The target is a putative alpha-ketoglutarate-dependent dioxygenase AlkB from Pseudomonadota.

Target sequence: MNKTALVPKLKKFTINRSISDEIFNYCFNEIDWEQGEIKLYGKIHKIPRLQAWYANDGLTYTYSNKKLYPKKWTKRLIQFKNEIENITNSKFNSMLANLYRDGNDSMGFHSDDEEELGSKPIIASISLGENRPLIFKHKKEDITHRIEQNHGDIILMTGNTQQEWKHGINKSKKITLPRINLTFRTIITR

Starting minibinder: MEDLSPEERERYERRLRRNVEILRRAKRVALALGYPEAEIRALLAYLKSPMGRYIDEASYRAVLAE

Folding the sequences together gives this model.
């Protein structure tokens, strides 16, 4: 069996500490964080993290007959997007920001495999603040990988990663410090 | 501090409320883990630092006293 087929296709980069500290403080203070809700089996649940969605003008999402409009990029977020694009040699038009306030916040297992992202999306995920392991579970095999994400780490997900793997972040009773994740994606608009 | 538009004031208040909630949650977690009070104070001081102008002394001290 090919070893490459049993691991997610990731490229790793790191932002220096000074920039990582600055962007963490900026995002923590300046992003207009909101807590969303989902309805499961007739019950309303709060999403276990805070979020903000940014995207280029004119991009929208329609879910259950509700059109969602992105927040407008700030100057610093555009500069950071450009920095990430240069580091990863990629282009993005949207960013989902996630704030995990402490270990009680989490992310359920999922894939970024929606059709508007394309068949092999390139996705840049930046971790800031507290280290929260990113867990990848293979969709067909009983295989799990744990990826540490330190302050300033960038993970670029490529290839068939979203088709073959789910990913998530588990709760932890031991974590008291916040983590910010910035995930850049390209929404296909044709 | 007194010349904020209604939108600017609402934004400030949302961030303040979020920051107070973060401090309260961290205190609850630290208490559940058995941290002594000195370590809880250090944790909250550490978290307060990046909050900048979106945390006032009265709110911070109220969390400490809870």
């Amino acid at each position: 069996m090919n070893k490459t087929a049993l691991v997610p296709k990731l490229k790793k980069f790191t932002i220096n500490r000074s920039i990582s500290d600055e962007i963490f403080n900026y995002c923590f203070n300046e992003i207009d964080w909101e807590q969303g809700e989902i309805k499961l089996y007739g019950k309303i649940h709060k999403i276990p993290r805070l979020q903000a969605w940014y995207a280029n003008d004119g991009l929208t999402y329609t879910y259950s007959n509700k059109k969602l409009y992105p927040k407008k990029w700030t100057k610093r977020l555009i500069q950071f997007k450009n920095e990430i694009e240069n580091i990863t040699n990629s282009k993005f038009n949207s960013m989902l920001a996630n704030l995990y306030r402490d270990g009680n916040d989490s992310m359920g297992f999922h894939s970024d495999d929606e059709e508007e992202l394309g068949s092999k999306p390139i996705i840049a995920s930046i971790s800031l603040g507290e280290n929260r392991p990113l867990i990848f579970k293979h969709k067909k095999e009983d295989i799990t990988h744990r990826i540490e994400q330190n302050h300033g780490d960038i993970i670029l997900m490529t290839g068939n990663t979203q088709q073959e793997w789910k990913h998530g972040i588990n709760k932890s009773k031991k974590i008291t410090l916040p983590r910010i994740n910035l995930t850049f994606r390209t929404i296909i608009t044709r | 501090m007194e010349d904020l538009s209604p939108e600017e004031r609402e934004r400030y208040e949302r961030r303040l409320r979020r920051n107070v909630e973060i401090l309260r949650r961290a205190k609850r977690v630290a208490l559940a883990l058995g941290y002594p009070e000195a370590e809880i104070r250090a944790l909250l001081a550490y978290l307060k630092s990046p909050m900048g102008r979106y945390i006032d002394e009265a709110s911070y001290r109220a969390v400490l006293a809870e």

All structures and outcomes here are computed rather than measured, so real binding may differ.

Q: Round 1 tests V29I in the binder's first helix, where valine rests against target T176. What happens?

A: Computed binding goes up sharply, and this design becomes the parent for further mutations. I29 keeps T176 and also reaches target D102. Its extra carbon probably fills space that valine leaves empty.

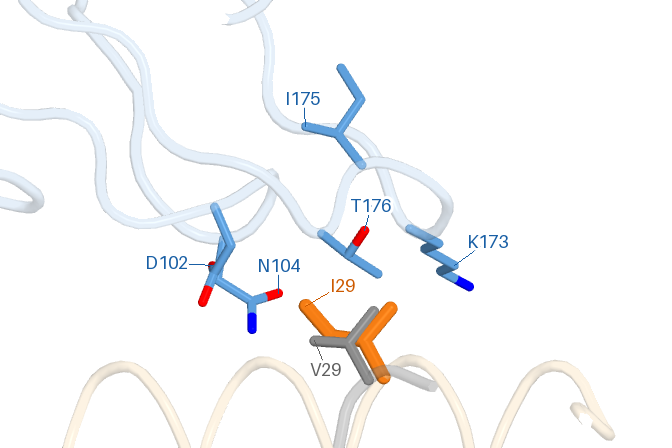
V29I near target D102 and T176, with the old side chain gray, the new one orange and target residues blue. Here and below, any dashes link polar atoms that lie close in one sampled model; some don't hold up in repeat predictions, and the text doesn't count them.

Q: Round 2 tries I29T at the same site, where isoleucine touches target D102 and T176. How does it compare?

A: It is a much poorer predicted binder, so I29 stays. Threonine retains only T176. Being shorter and more polar, it probably gives up the nonpolar filling that isoleucine supplies.

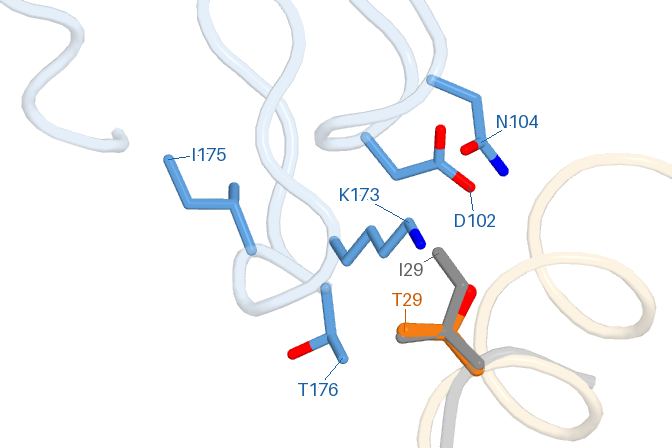
I29T beside target D102 and T176.

Q: Binder R25, in the first helix, lies against target R101 and D102 and forms salt bridges with D102 and D105. What does R25K do in round 3?

A: It underperforms badly in silico and is dropped. The complex can no longer be placed reliably, so lysine's contacts are unknown. Charge alone seems insufficient: arginine's broad, flat tip may be needed to span the aspartates while lying beside the like-charged R101.

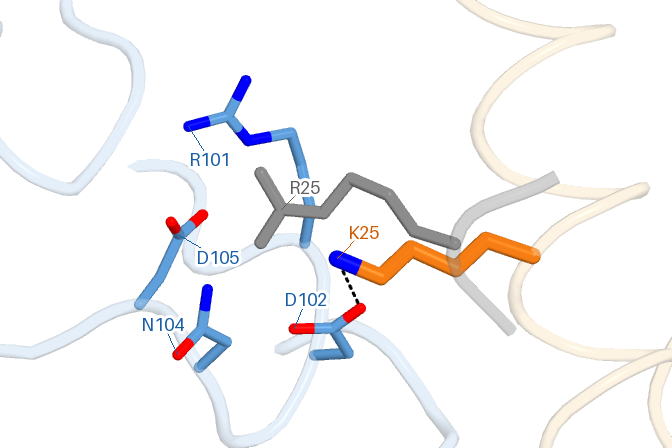
R25K with target R101, D102 and D105.

Q: Round 4 makes R15K, earlier in that helix. The arginine hydrogen-bonds to the target backbone at N29 and E30 and pairs with D32. What is the effect?

A: Computed binding is essentially unchanged, and the parent stands. K15 keeps only the bond to N29, which suggests that the other links add little.

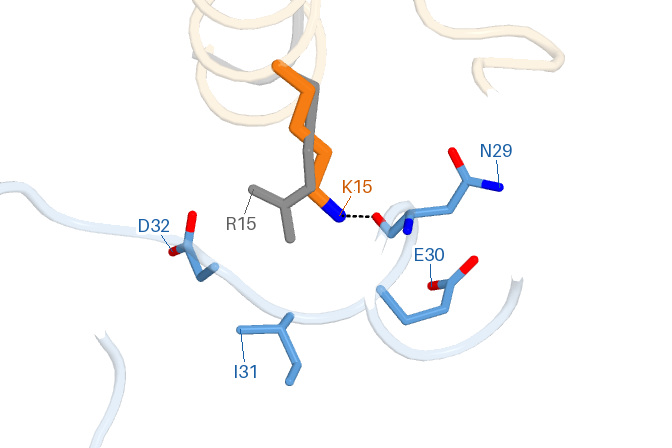
R15K alongside target N29, E30 and D32.

Q: In the binder's second helix, L47 sits against target L177 and P178. How does L47Y fare in round 5?

A: It is computed to be strongly unfavorable, so leucine remains. Tyrosine touches the same residues, leaving the drop unexplained by contacts alone. A rigid ring with a hydroxyl may fit this nonpolar patch less well.

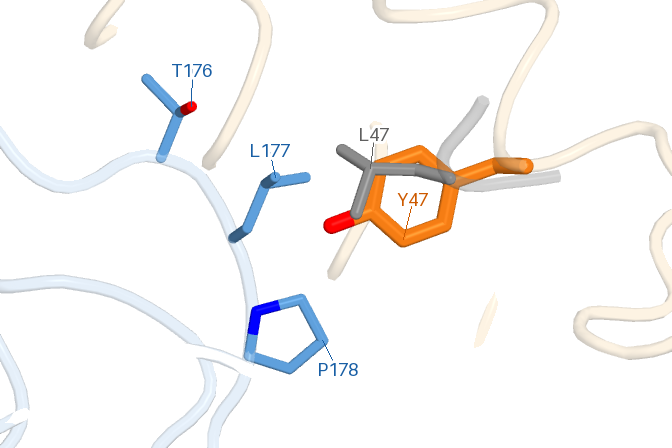
L47Y next to target L177 and P178.

Q: Round 6 introduces P50M in the second helix, where proline touches target F28. What follows?

A: The mutant outperforms in silico and becomes the new parent. M50 contacts target F24, F28 and P178, and its backbone hydrogen-bonds to N29. Binder R18 also picks up target L99, while binder M51 eases away from F28. The long, flexible methionine probably covers hydrophobic surface beyond proline's reach.

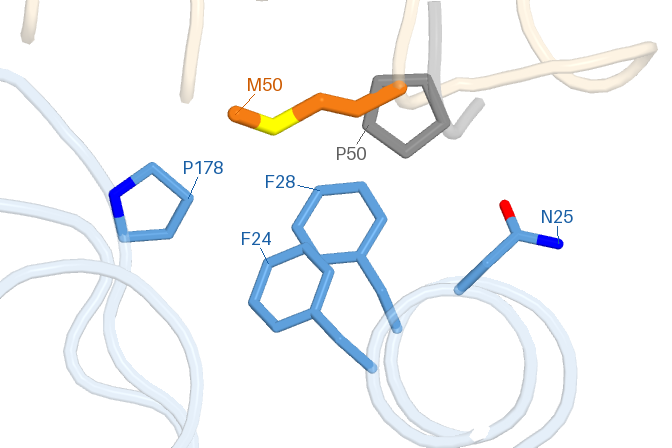
P50M among target F24, F28 and P178.

Q: Binder I22, in the first helix, leans on target F28 and R101. What comes of I22W in round 7?

A: Computed binding goes down steeply, and the mutation is discarded. Tryptophan adds target L99 and P178, and binder Y35 reaches target T176. However, binder R18 loses its hold on target F28 and L50. The bulky ring probably forces its neighbors to rearrange.

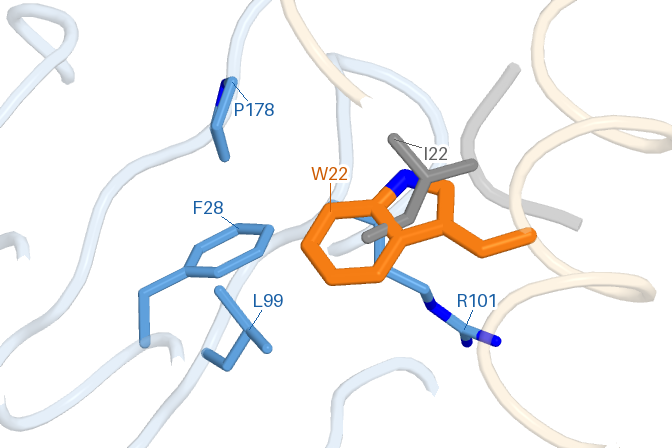
I22W with target F28, L99, R101 and P178.

Q: Round 8 tests M51R in the second helix, where methionine now only grazes target F28 and N29. How does it turn out?

A: This is a far poorer predicted binder, and M51 is kept. Arginine settles against F28, but binder M50 and R18 both lose that ring, and R18 also loses target L99. A long, charged side chain may disrupt the hydrophobic cluster.

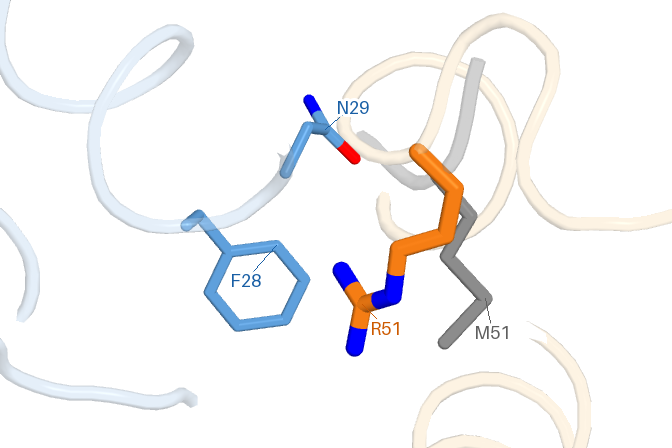
M51R near target F28 and N29.

Q: Binder R18, in the first helix, hydrogen-bonds to the backbone of target F28 and touches F28, L50 and L99. What does round 9's R18Q do?

A: Predicted binding holds about level, so the parent is retained. Glutamine keeps L50 and bonds to the target backbone at W33, while binder R15 takes over the bond to F28 but lets go of E30 and D32. These polar links appear able to reshuffle, with no need for a charge at position 18.

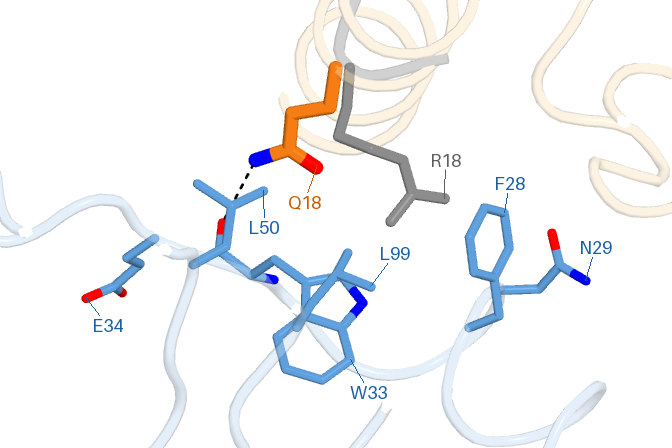
R18Q with target F28, W33, L50 and L99.

Q: Round 10 makes I29R, replacing the isoleucine that touches target D102 and T176. What is the result?

A: It underperforms in silico, and isoleucine stays. Arginine reaches target G103, N104, K173 and T176 and bonds to the backbone at S172, K173 and I175, but leaves D102. Those hydrogen bonds may not repay the cost of stripping water from a charged group and losing isoleucine's compact fit.

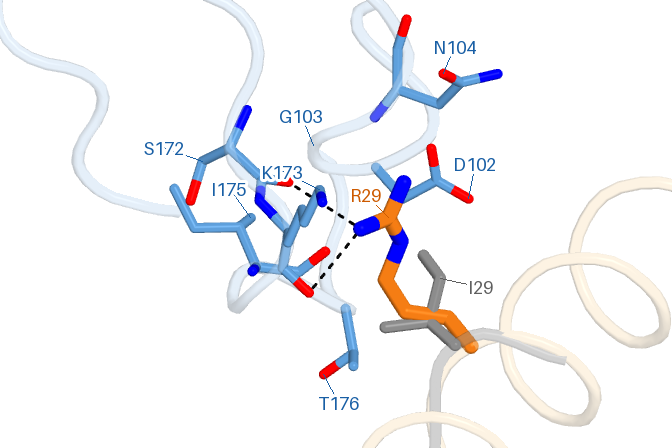
I29R amid target G103, N104, S172, K173, I175 and T176.

Q: Round 11 applies R15K to the parent carrying M50. The arginine still bonds to the target backbone at N29 and E30 and pairs with D32. What happens here?

A: The mutation is computed to be neutral and is not adopted. Lysine keeps N29 and D32 and adds the backbone of target I31, while binder R11 takes up E30. Either basic residue seems to suit this stretch.

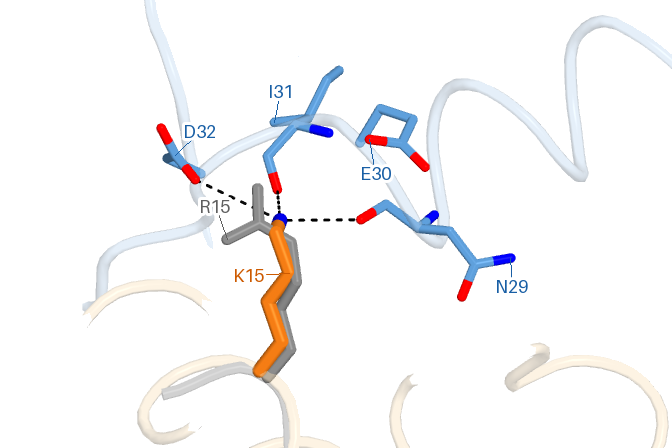
R15K with target N29, E30, I31 and D32.

Q: Binder Y46, in the second helix, lies against target L177. How does Y46V perform in round 12?

A: It is an equally good predicted binder, roughly speaking, and the parent stands. Valine only brushes L177, but binder L43 now meets that residue and binder R15 gains a salt bridge with target E30. These shifts may offset the missing ring.

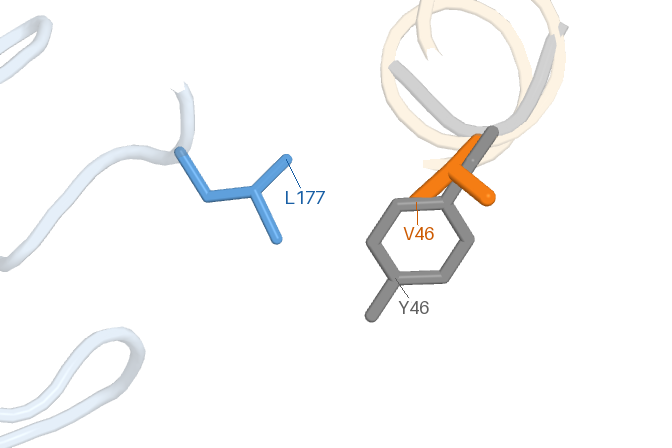
Y46V beside target L177.

Q: Round 13 tries L43W in the second helix, where leucine contacts target T176. What changes?

A: Computed binding goes down, so L43 is kept. Tryptophan still touches only T176, and binder R18 trades target L99 for W33. The contacts offer no clear cause, though the larger ring may nudge the binder out of position.

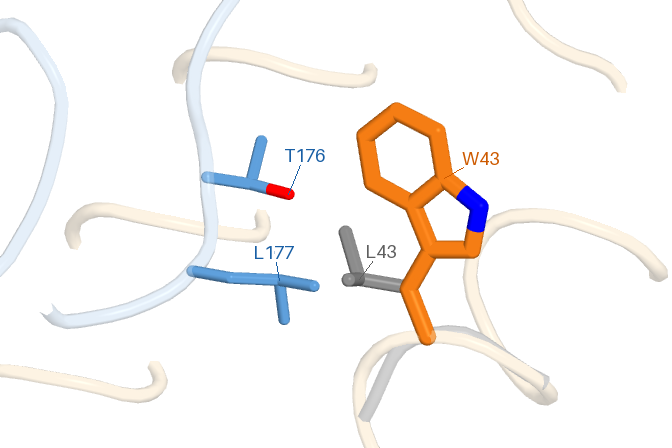
L43W near target T176 and L177.

Q: Round 14 tests M51Y, replacing the methionine that skims target F28 and N29. How does it do?

A: It is computed to be unfavorable and is set aside. Tyrosine meets F28, and binder R18 loses target L99, as it does with M51R. Both substitutions may crowd a surface that neighboring binder residues already cover.

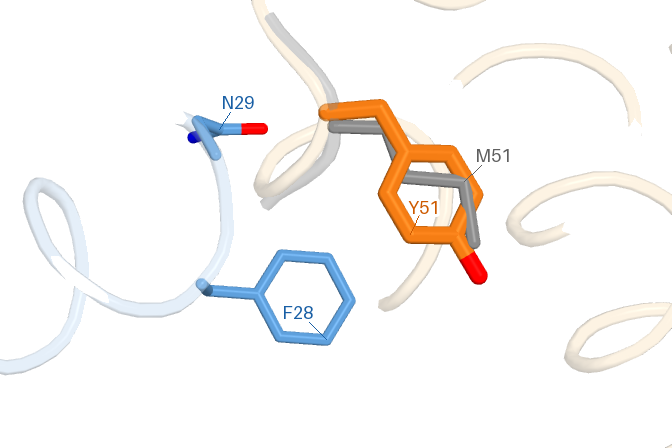
M51Y by target F28 and N29.

Q: Binder R11, in the first helix, has no lasting contact with the target. What does R11K do in round 15?

A: Computed binding scarcely moves, and R11 remains. Lysine forms a salt bridge with target E30, but such a pair at the interface's edge probably gains little because water competes for both charges.

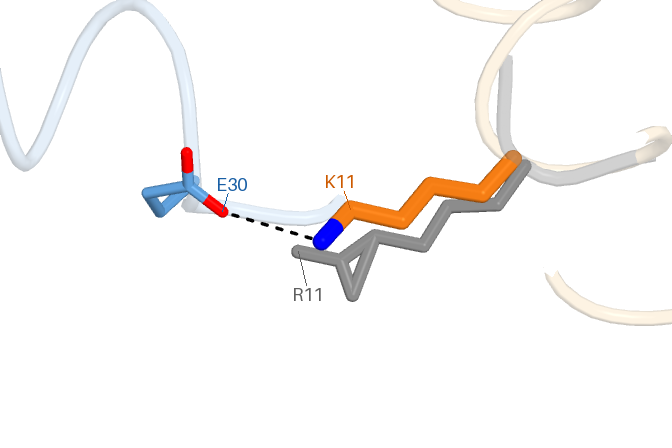
R11K next to target E30.

Q: Round 16 makes I22M, where isoleucine touches target F28 and R101. What is the outcome?

A: It performs on a par with the parent in silico and is not carried forward. Methionine keeps both contacts and adds target P178. Unlike tryptophan, it is probably slim and flexible enough to fit without displacing binder R18.

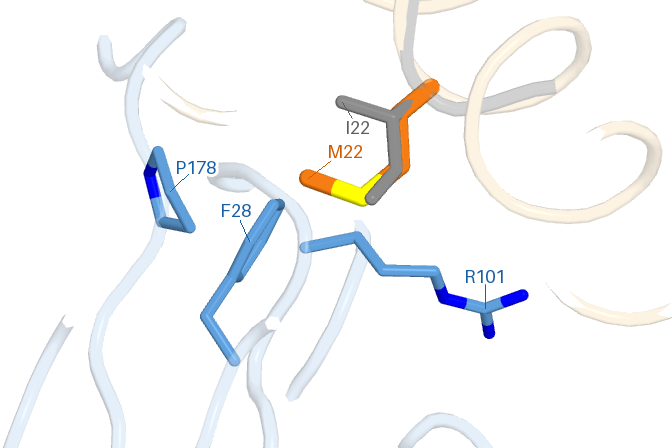
I22M with target F28, R101 and P178.

The best design overall carries V29I+P50M and is a far better predicted binder than the starting one.

Final sequence: MEDLSPEERERYERRLRRNVEILRRAKRIALALGYPEAEIRALLAYLKSMMGRYIDEASYRAVLAE

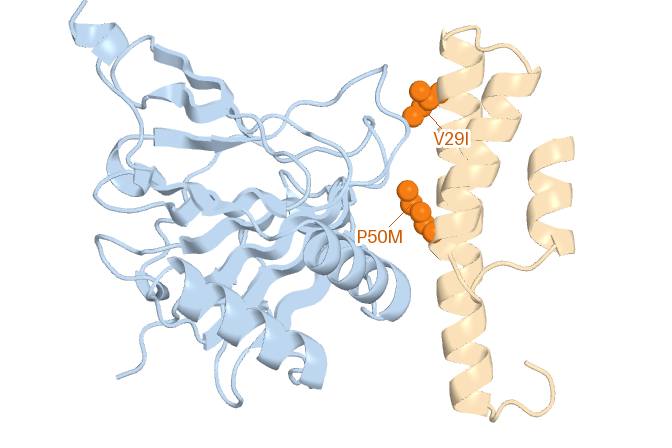
The final complex, with the target pale blue, the binder pale orange and the side chains that differ from the start as orange spheres.

The predictions favor a binder that covers target F24, F28, T176, L177 and P178 with medium-sized nonpolar side chains. That means isoleucine at binder position 29, methionine at 50, leucine at 43 and 47, and isoleucine or methionine at 22. They also favor arginine at 25, facing target D102 and D105, where even lysine is a poor substitute.

There is more freedom elsewhere on the binder: lysine is tolerated at 11 and 15, glutamine at 18 and valine at 46. The modelled results argue against large aromatic rings at 22, 43, 47 and 51, arginine at 29 or 51, and threonine at 29. Added contacts appear to help when they fill open space without disturbing the fit around them.